# Fitting a nanobody to a Granulicella carbohydrate-binding protein

An arginine on a strand of the target, a carbohydrate-binding protein from Granulicella, marks this site. Near it lie a nonpolar patch and a strand edge open to backbone hydrogen bonds.

Target sequence: MRKILLGPDSRKTNEAATDWIDLCEQTTAEISSEDHLHPLEDALRLGTEGGWRASTPGPQQIRLKFNSPQHIRRIRLEFTETQVSRSQEFALFVTTAREPRREILRQQWSFSPSGSTTELEDYKVDLPGVTVIDLELDPGRHDAGVFASLQALLIG

Starting nanobody: EVQLVESGGGTVQPGGSLRLSCEVSGTNFRILNMGWDRQAPGKQRELVATINDAGGTYYADSVKGRFAISRDKDKNTVYLEMNNLKPEDTAVYYCDVFVEDPSSGVYHWSWGQGTQVTVSS

Predicted complex (target, then binder):
Amino acid sequence: MRKILLGPDSRKTNEAATDWIDLCEQTTAEISSEDHLHPLEDALRLGTEGGWRASTPGPQQIRLKFNSPQHIRRIRLEFTETQVSRSQEFALFVTTAREPRREILRQQWSFSPSGSTTELEDYKVDLPGVTVIDLELDPGRHDAGVFASLQALLIG
Amino acid sequence: EVQLVESGGGTVQPGGSLRLSCEVSGTNFRILNMGWDRQAPGKQRELVATINDAGGTYYADSVKGRFAISRDKDKNTVYLEMNNLKPEDTAVYYCDVFVEDPSSGVYHWSWGQGTQVTVSS
């Protein structure tokens, strides 16, 4: 069994200059579905593998409600699809103490096994007083056996 | 730094129409999303409509079918066409943008001072 000793600086050598928020500790999550082998926590923790995967086809929602308002300075999203040719669209929404829910980012990426299999989005932001982050995902195809995925969502 | 200037507010009778404009000016900025919020006296600010860089739109349920958002990318201007106005649409309307500061690469909200819309008989 591999163990990682969690300290504030234990992962700093690979993620320079960013103090990522511990989303598992600092939020309550509401999700539309999850594969029990790919739970949401596997996308929210630094250094975990596998990510999150939906357990139902079609569009998905992930809502992170912060225990207290946060000042967000960075948002990083990673998506991986190696098995099927499909797109995935995401939209990221922010709610603050002062402002209602608002879309801030929307991107669509096309994956293919012989081409692009990974999407990385990494944004510097200045978002004070954030109380909720919403992520909406559309896997592009709604066939049985095609599911939305999220390799990582890191917020700092 | 960007500046947002709203215009087009005013007083109309129920059933009337108004067109709001918001011109975004400044130097060296990039805009990811534009929108309109409103705040009535004694109420919380609410999102009315947004338009993203790809032209995708969102509307609050209370205004769907009556309001239309659009943008002119060449003029960095967002519009809100408001039709079949009702007394409950009375509010200060704020335009806002999610915009990159090109010197730092940091995205942030910016919004205007607001324009009053009043619907009364």

All structures and outcomes here are computed, and none has been confirmed by experiment. Numbering is sequential along each chain, not by an antibody scheme.

That arginine, the target's Arg102, starts out salt-bridged to the binder's Asp37 and Asp96, while the binder's CDR3 loop covers the patch at target Ile104 and Leu127. Each design is made from and compared with the template, the best design so far.

## Design 1

Binder Phe98, in CDR3, rests on target Ile104 and Leu127. What is the binding outcome of mutating phenylalanine 98 to lysine?

Prediction: A large reduction. No reliable complex emerges, probably because a charge replaces a ring on the nonpolar patch.

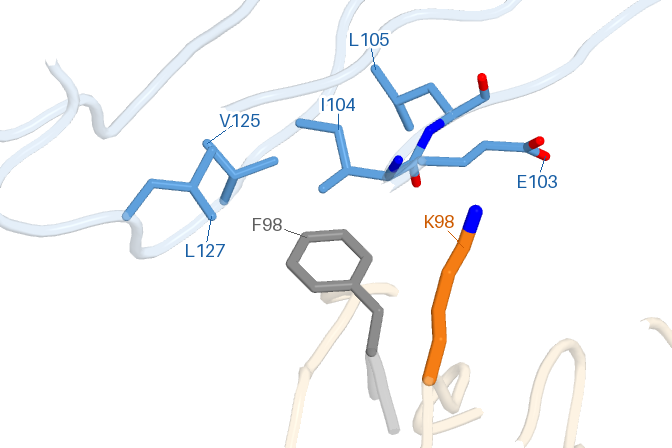
Phenylalanine 98 (gray) to lysine (orange), with target Ile104, Val125 and Leu127 in blue. Here and below, any dashes link polar atoms that lie close in one sampled model; the text counts only contacts that most of the models share.

## Design 2

Binder Gly35, in CDR1, only grazes target Arg102. Does glycine 35 to arginine make the nanobody less effective at binding?

Prediction: Yes, far less effective. Its placement becomes uncertain, and a long positive side chain may crowd and repel Arg102.

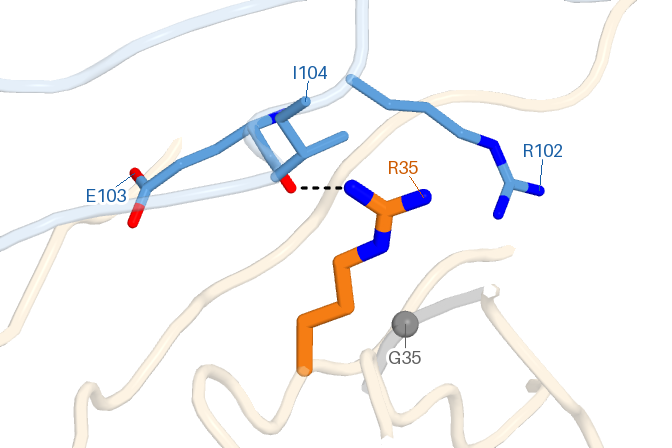
Glycine 35 to arginine, beside target Arg102, Glu103 and Ile104.

## Design 3

Were the binder to carry phenylalanine 98 to tyrosine, altering the ring against target Ile104 and Leu127, how would it fare?

Prediction: Likely far worse than the template. The model finds no convincing arrangement, suggesting that even one added hydroxyl fits poorly here.

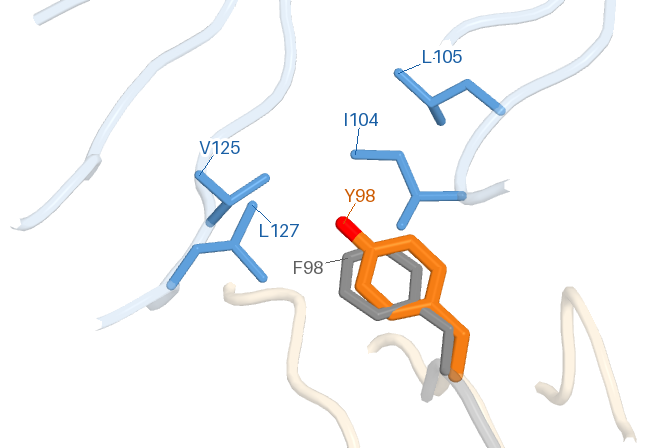
Phenylalanine 98 to tyrosine, overlaid on the template's pose near target Ile104 and Leu127.

## Design 4

Binder Gly35 and Gly105 brush target Arg102 and Lys124, respectively. Binder Tyr107 leans on target Tyr123 and forms backbone hydrogen bonds with Lys124 and Asp126. Do glycine 35 to glutamine, glycine 105 to tyrosine and tyrosine 107 to glutamate together enhance affinity?

Prediction: No, it is greatly diminished. No dependable pose remains. Replacing the glycines may cost room or flexibility, but no single mutation can be blamed.

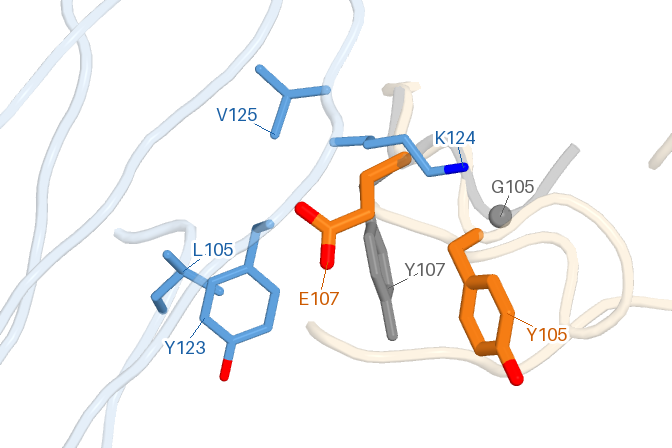
Tyrosine 107 to glutamate and glycine 105 to tyrosine, overlaid on the template's pose near target Tyr123 and Lys124.

## Design 5

Binder Gly35 lightly contacts target Arg102, as binder Ser104 does target Lys124. Does glycine 35 to arginine with serine 104 to leucine help or harm binding?

Prediction: It harms it greatly. The complex is unresolved, as with the arginine alone, so the leucine's effect is unknown.

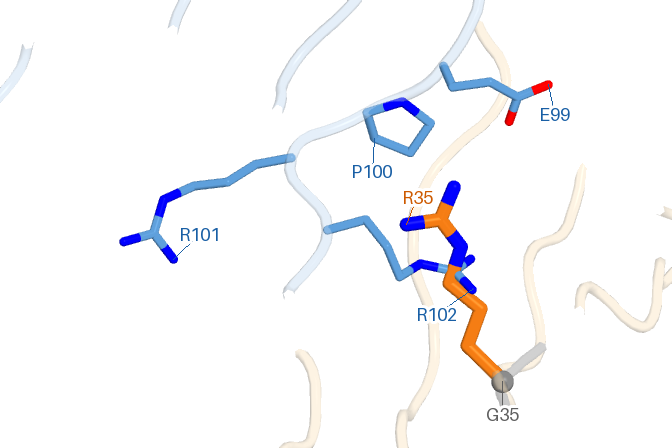
Glycine 35 to arginine, overlaid on the template's pose near target Glu99 and Arg102.

## Design 6

Binder Trp109, in CDR3, lies against target Arg102 and Ile104. What does tryptophan 109 to phenylalanine do to binding?

Prediction: It improves it, and this design becomes the template. Phe109 keeps both contacts and adds target Val94 and Leu127, so the smaller ring seems to settle better into the patch. Target Arg102 loses its salt bridge with binder Asp37 but gains a hydrogen bond with binder Asn33.

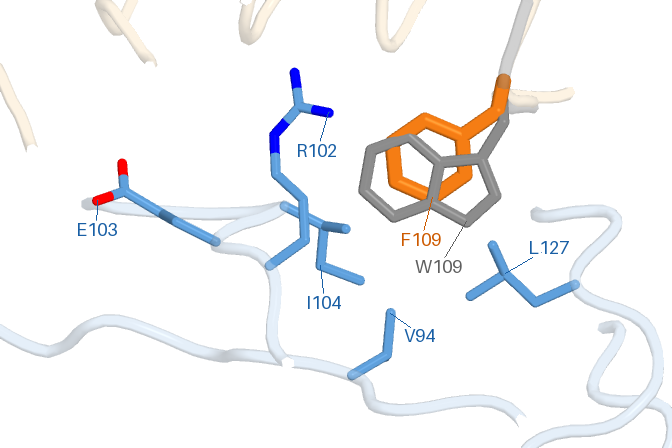
Tryptophan 109 to phenylalanine, among target Val94, Arg102, Ile104 and Leu127.

## Design 7

Binder Phe109 now touches target Val94, Arg102, Ile104 and Leu127. Does phenylalanine 109 to lysine render the binder less effective?

Prediction: Yes, much less. The binder cannot be placed reliably. Lysine presumably gives up the ring's packing while bringing a like charge toward Arg102.

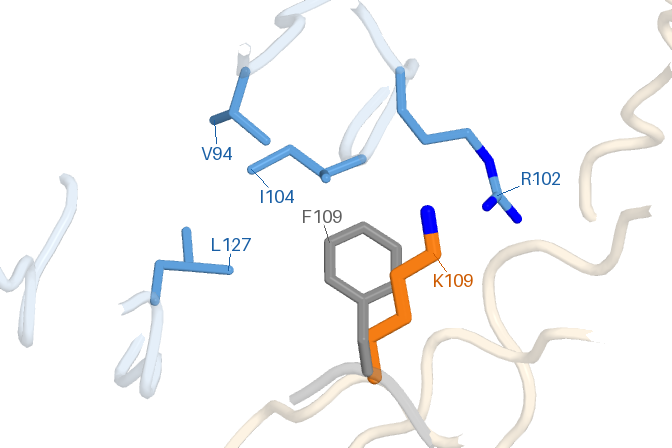
Phenylalanine 109 to lysine, overlaid on the template's pose near target Arg102 and Ile104.

## Design 8

Binder Tyr107 meets target Tyr123 and pairs with the strand edge. How would tyrosine 107 to alanine fare?

Prediction: Likely on par with the template, which stays unchanged. The Tyr123 contact disappears, but the backbone hydrogen bonds to target Lys124 and Asp126 survive. The backbone apparently matters more here than the ring.

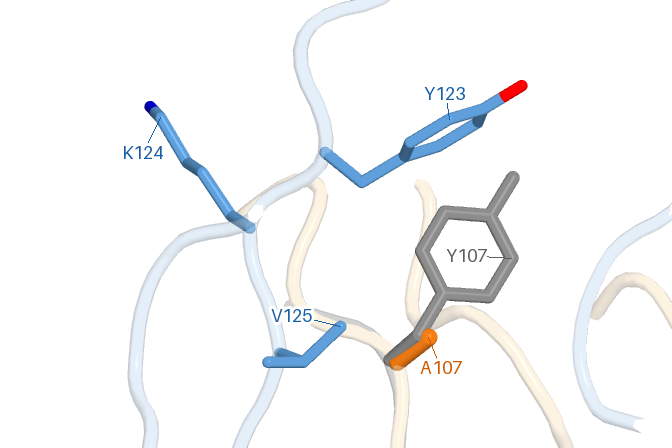
Tyrosine 107 to alanine, alongside target Tyr123, Lys124 and Val125.

## Design 9

Binder Asn52, in CDR2, hydrogen-bonds to target Glu103, Gly105 skims target Lys124, and Phe109 covers the patch. Does combining asparagine 52 to isoleucine, glycine 105 to alanine and phenylalanine 109 to tyrosine enhance affinity?

Prediction: No, it falls sharply. No trustworthy complex results. A lost hydrogen bond or a buried hydroxyl could contribute, though neither is tested alone.

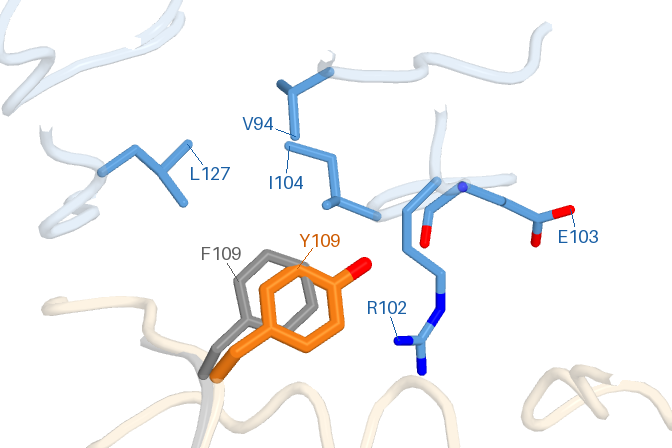
Phenylalanine 109 to tyrosine, overlaid on the template's pose near target Val94, Ile104 and Leu127.

## Design 10

Binder Gly35 and Ser104 scarcely reach the target, whereas Tyr107 pairs with its strand edge. Do glycine 35 to arginine, serine 104 to proline and tyrosine 107 to histidine together help or harm?

Prediction: They harm binding severely. The pose is uncertain, as in every design with Arg35, which may be explanation enough.

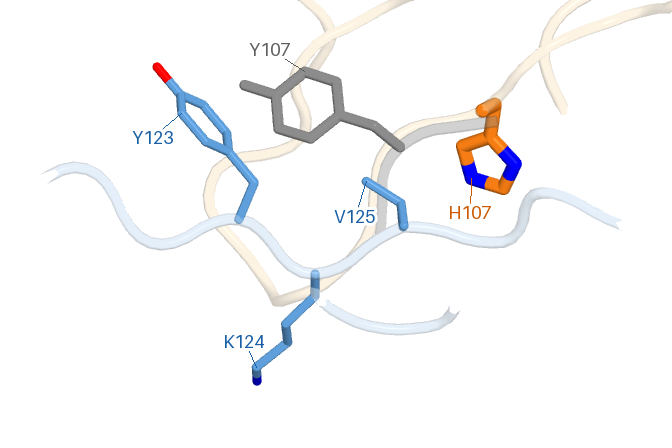
Tyrosine 107 to histidine, overlaid on the template's pose near target Tyr123 and Lys124.

## Design 11

Binder Met34 grazes target Arg102, Val106 lies along target Lys124, Val125 and Asp126, and Phe109 sits on the patch. What comes of methionine 34 to alanine, valine 106 to phenylalanine and phenylalanine 109 to lysine?

Prediction: A large reduction in binding. There is no credible pose. Lys109 does this by itself, so little can be learned about the other mutations.

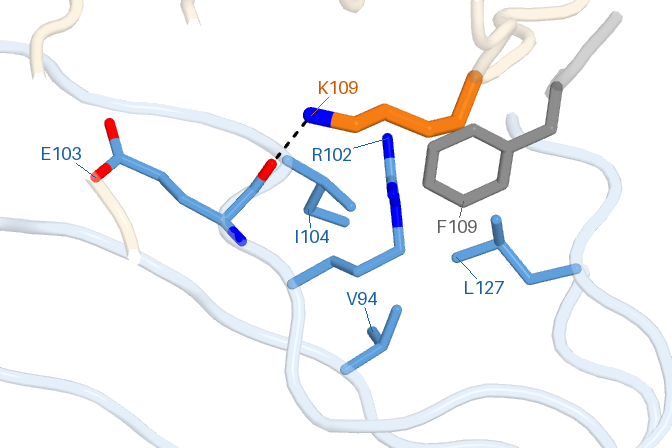
Phenylalanine 109 to lysine, among target Val94, Arg102, Ile104 and Leu127.

## Design 12

Does phenylalanine 98 to serine, where the binder meets target Ile104 and Leu127, make binding less effective?

Prediction: Yes, by a wide margin. No clear binding mode appears. Serine is probably too small and polar to cover these side chains.

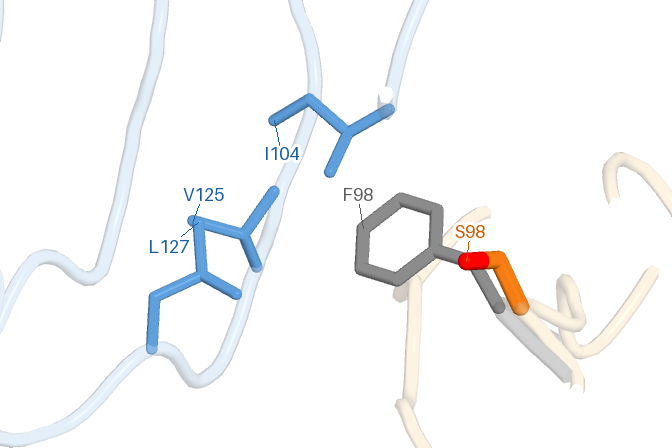
Phenylalanine 98 to serine, overlaid on the template's pose near target Ile104 and Leu127.

## Design 13

Binder Asn33, in CDR1, hydrogen-bonds to target Arg102, while Gly56, in CDR2, makes no lasting contact. How would the binder fare with asparagine 33 to valine and glycine 56 to arginine?

Prediction: Likely better, and both mutations join the template. Val33 nestles against target Glu103 and Ile104. Arg56 forms a salt bridge with target Glu89 and touches target Arg106 despite their like charges. Binder Asp37 regains its bridge to Arg102, and binder Ser104 adds a backbone hydrogen bond to target Lys124. Either mutation, or both, could supply the gain.

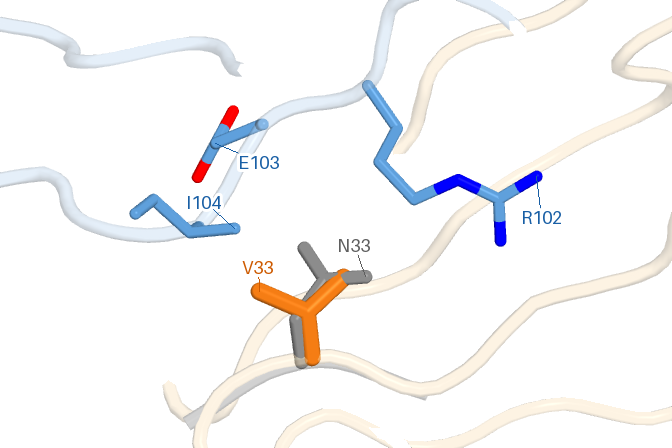
Asparagine 33 to valine, beside target Arg102, Glu103 and Ile104.

## Design 14

Binder Phe98 and Phe109 share target Ile104 and Leu127. Does phenylalanine 98 to tryptophan with phenylalanine 109 to leucine enhance affinity over the template?

Prediction: No, it is much diminished. Trp98 keeps both contacts, reaches target Val125 and hydrogen-bonds to the Ile104 backbone. However, Leu109 touches only target Arg102 and Leu127, and binder Val33 leaves Ile104. Poorer packing around Ile104 may outweigh the additions.

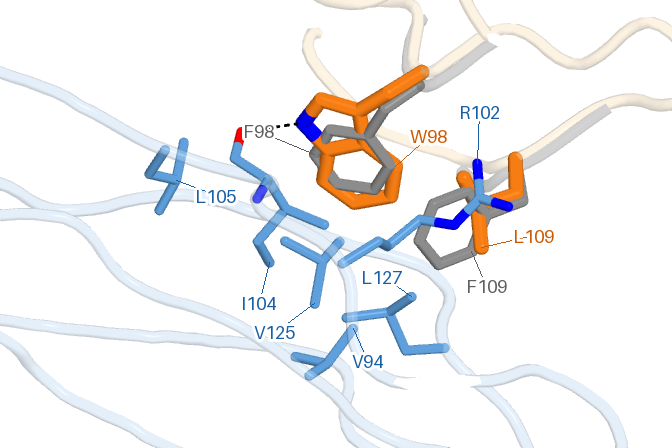
Phenylalanine 109 to leucine and phenylalanine 98 to tryptophan, around target Ile104, Val125 and Leu127.

## Design 15

Binder Val106 and Tyr107 run along the target from Tyr123 to Asp126. Does valine 106 to arginine with tyrosine 107 to alanine help or harm?

Prediction: It harms binding greatly. The model cannot settle on a complex. Since Ala107 is tolerated in an earlier template, suspicion falls on the arginine, perhaps repelled by target Lys124.

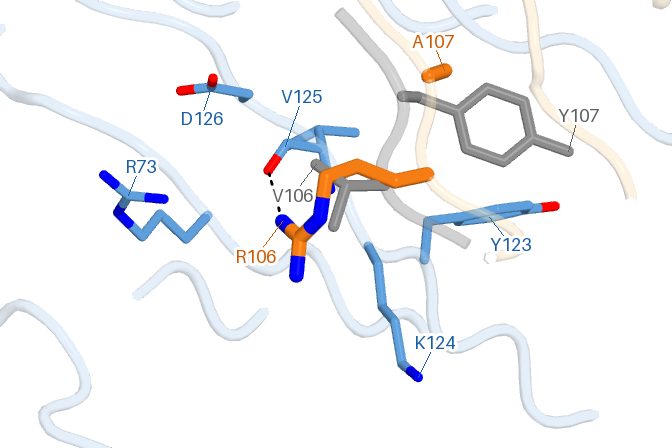
Valine 106 to arginine and tyrosine 107 to alanine, near target Arg73, Tyr123 and Lys124.

## Design 16

Binder Phe98 contacts the target's patch, and Val106 its strand edge. What is the outcome of phenylalanine 98 to leucine with valine 106 to lysine?

Prediction: A steep drop in binding. The binder's position is unclear. The missing ring, the added charge or both may be responsible.

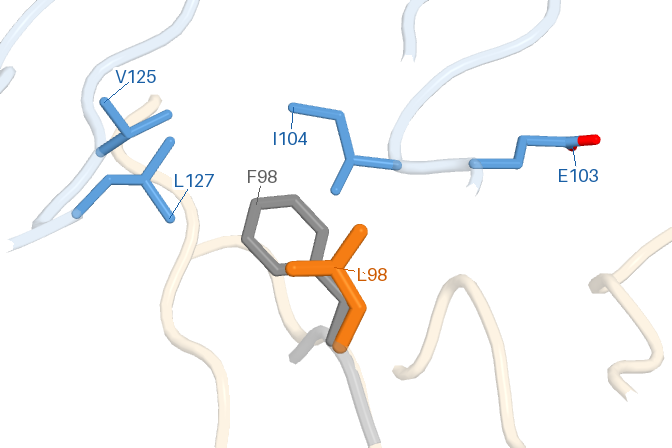
Phenylalanine 98 to leucine, overlaid on the template's pose near target Ile104 and Leu127.

## Design 17

Binder Phe98 spans target Ile104 and Leu127, while Gly105 just reaches target Lys124. Does phenylalanine 98 to leucine with glycine 105 to arginine render the binder less effective?

Prediction: Yes, far less. Leu98 holds Ile104 but misses Leu127, and Arg105 still hardly meets Lys124. Among other shifts, binder Val33, Ser104 and Trp111 lose contacts. Leucine may be too short, although its effect is not isolated.

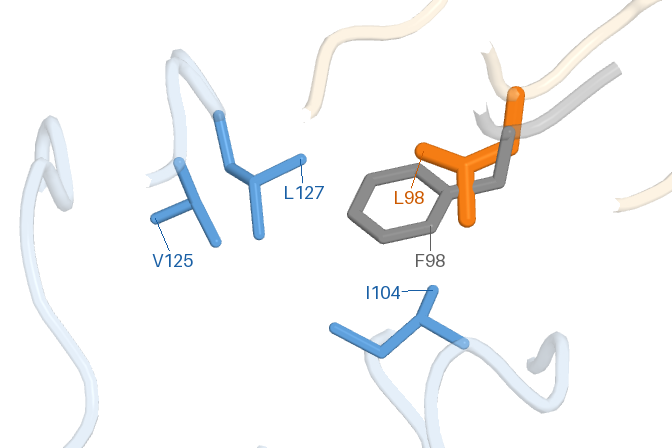
Phenylalanine 98 to leucine, facing target Ile104, Val125 and Leu127.

## Design 18

Binder Asp53, in CDR2, has no stable target contact, Val106 lines target Lys124 through Asp126, and His108 brushes Asp126. How would aspartate 53 to glutamate, valine 106 to threonine and histidine 108 to tyrosine fare together?

Prediction: Likely better than the template, and all three are kept. Glu53 remains uninvolved, Thr106 rests only on target Val125, and Tyr108 scarcely meets Asp126. Binder Asp37 and Tyr107 gain packing with target Pro100 and Leu105, respectively, while the binder's Arg56 salt bridge and Ser104 hydrogen bond vanish. These contacts do not clearly explain the improvement.

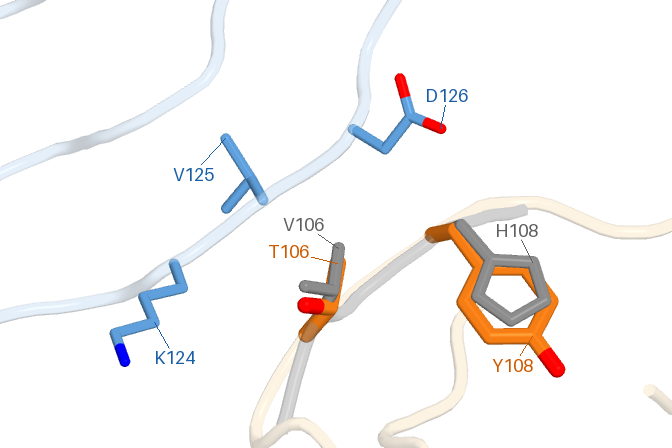
Valine 106 to threonine and histidine 108 to tyrosine, along target Lys124, Val125 and Asp126.

## What does this target want from a binder?

Design 18 is the best overall, with a confidently modelled interface and far better predicted binding than the start. It carries Val33, Glu53, Arg56, Thr106, Tyr108 and Phe109.

Final sequence: EVQLVESGGGTVQPGGSLRLSCEVSGTNFRILVMGWDRQAPGKQRELVATINEAGRTYYADSVKGRFAISRDKDKNTVYLEMNNLKPEDTAVYYCDVFVEDPSSGTYYFSWGQGTQVTVSS

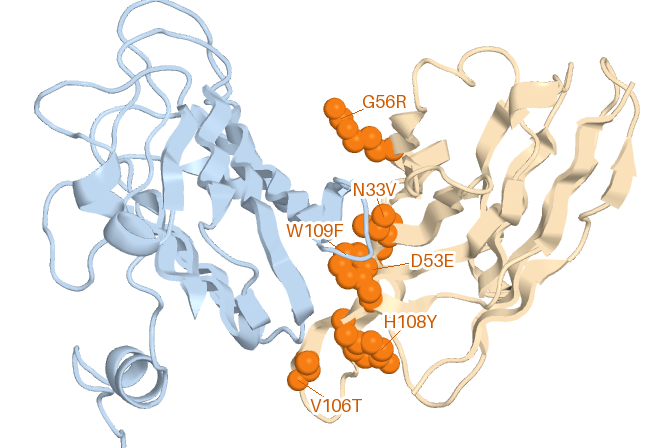
The final complex, with the target pale blue, the binder pale orange and side chains that differ from the start as orange spheres.

The predictions favor phenylalanine at binder positions 98 and 109, around target Ile104. In the final complex, Phe98 also touches target Leu105, and Phe109 reaches Glu99, Arg102 and Leu127. Binder Val33 extends this nonpolar cluster, though its benefit is seen only together with Arg56.

The favored design holds target Arg102 with binder Asp37 and Asp96, and packs binder Leu47 against it; none of these is varied. Binder Asn52 hydrogen-bonds to target Glu103. Binder position 107 pairs its backbone with target Lys124 and Asp126 and appears not to need a ring, while a compact, uncharged valine or threonine suits position 106.

The predictions disfavor arginine in place of binder Gly35, lysine at 109, and lysine, serine or even tyrosine at 98. Leucine or tryptophan at 98 and positive charges at 106 also look unfavorable, though only combined mutations support this.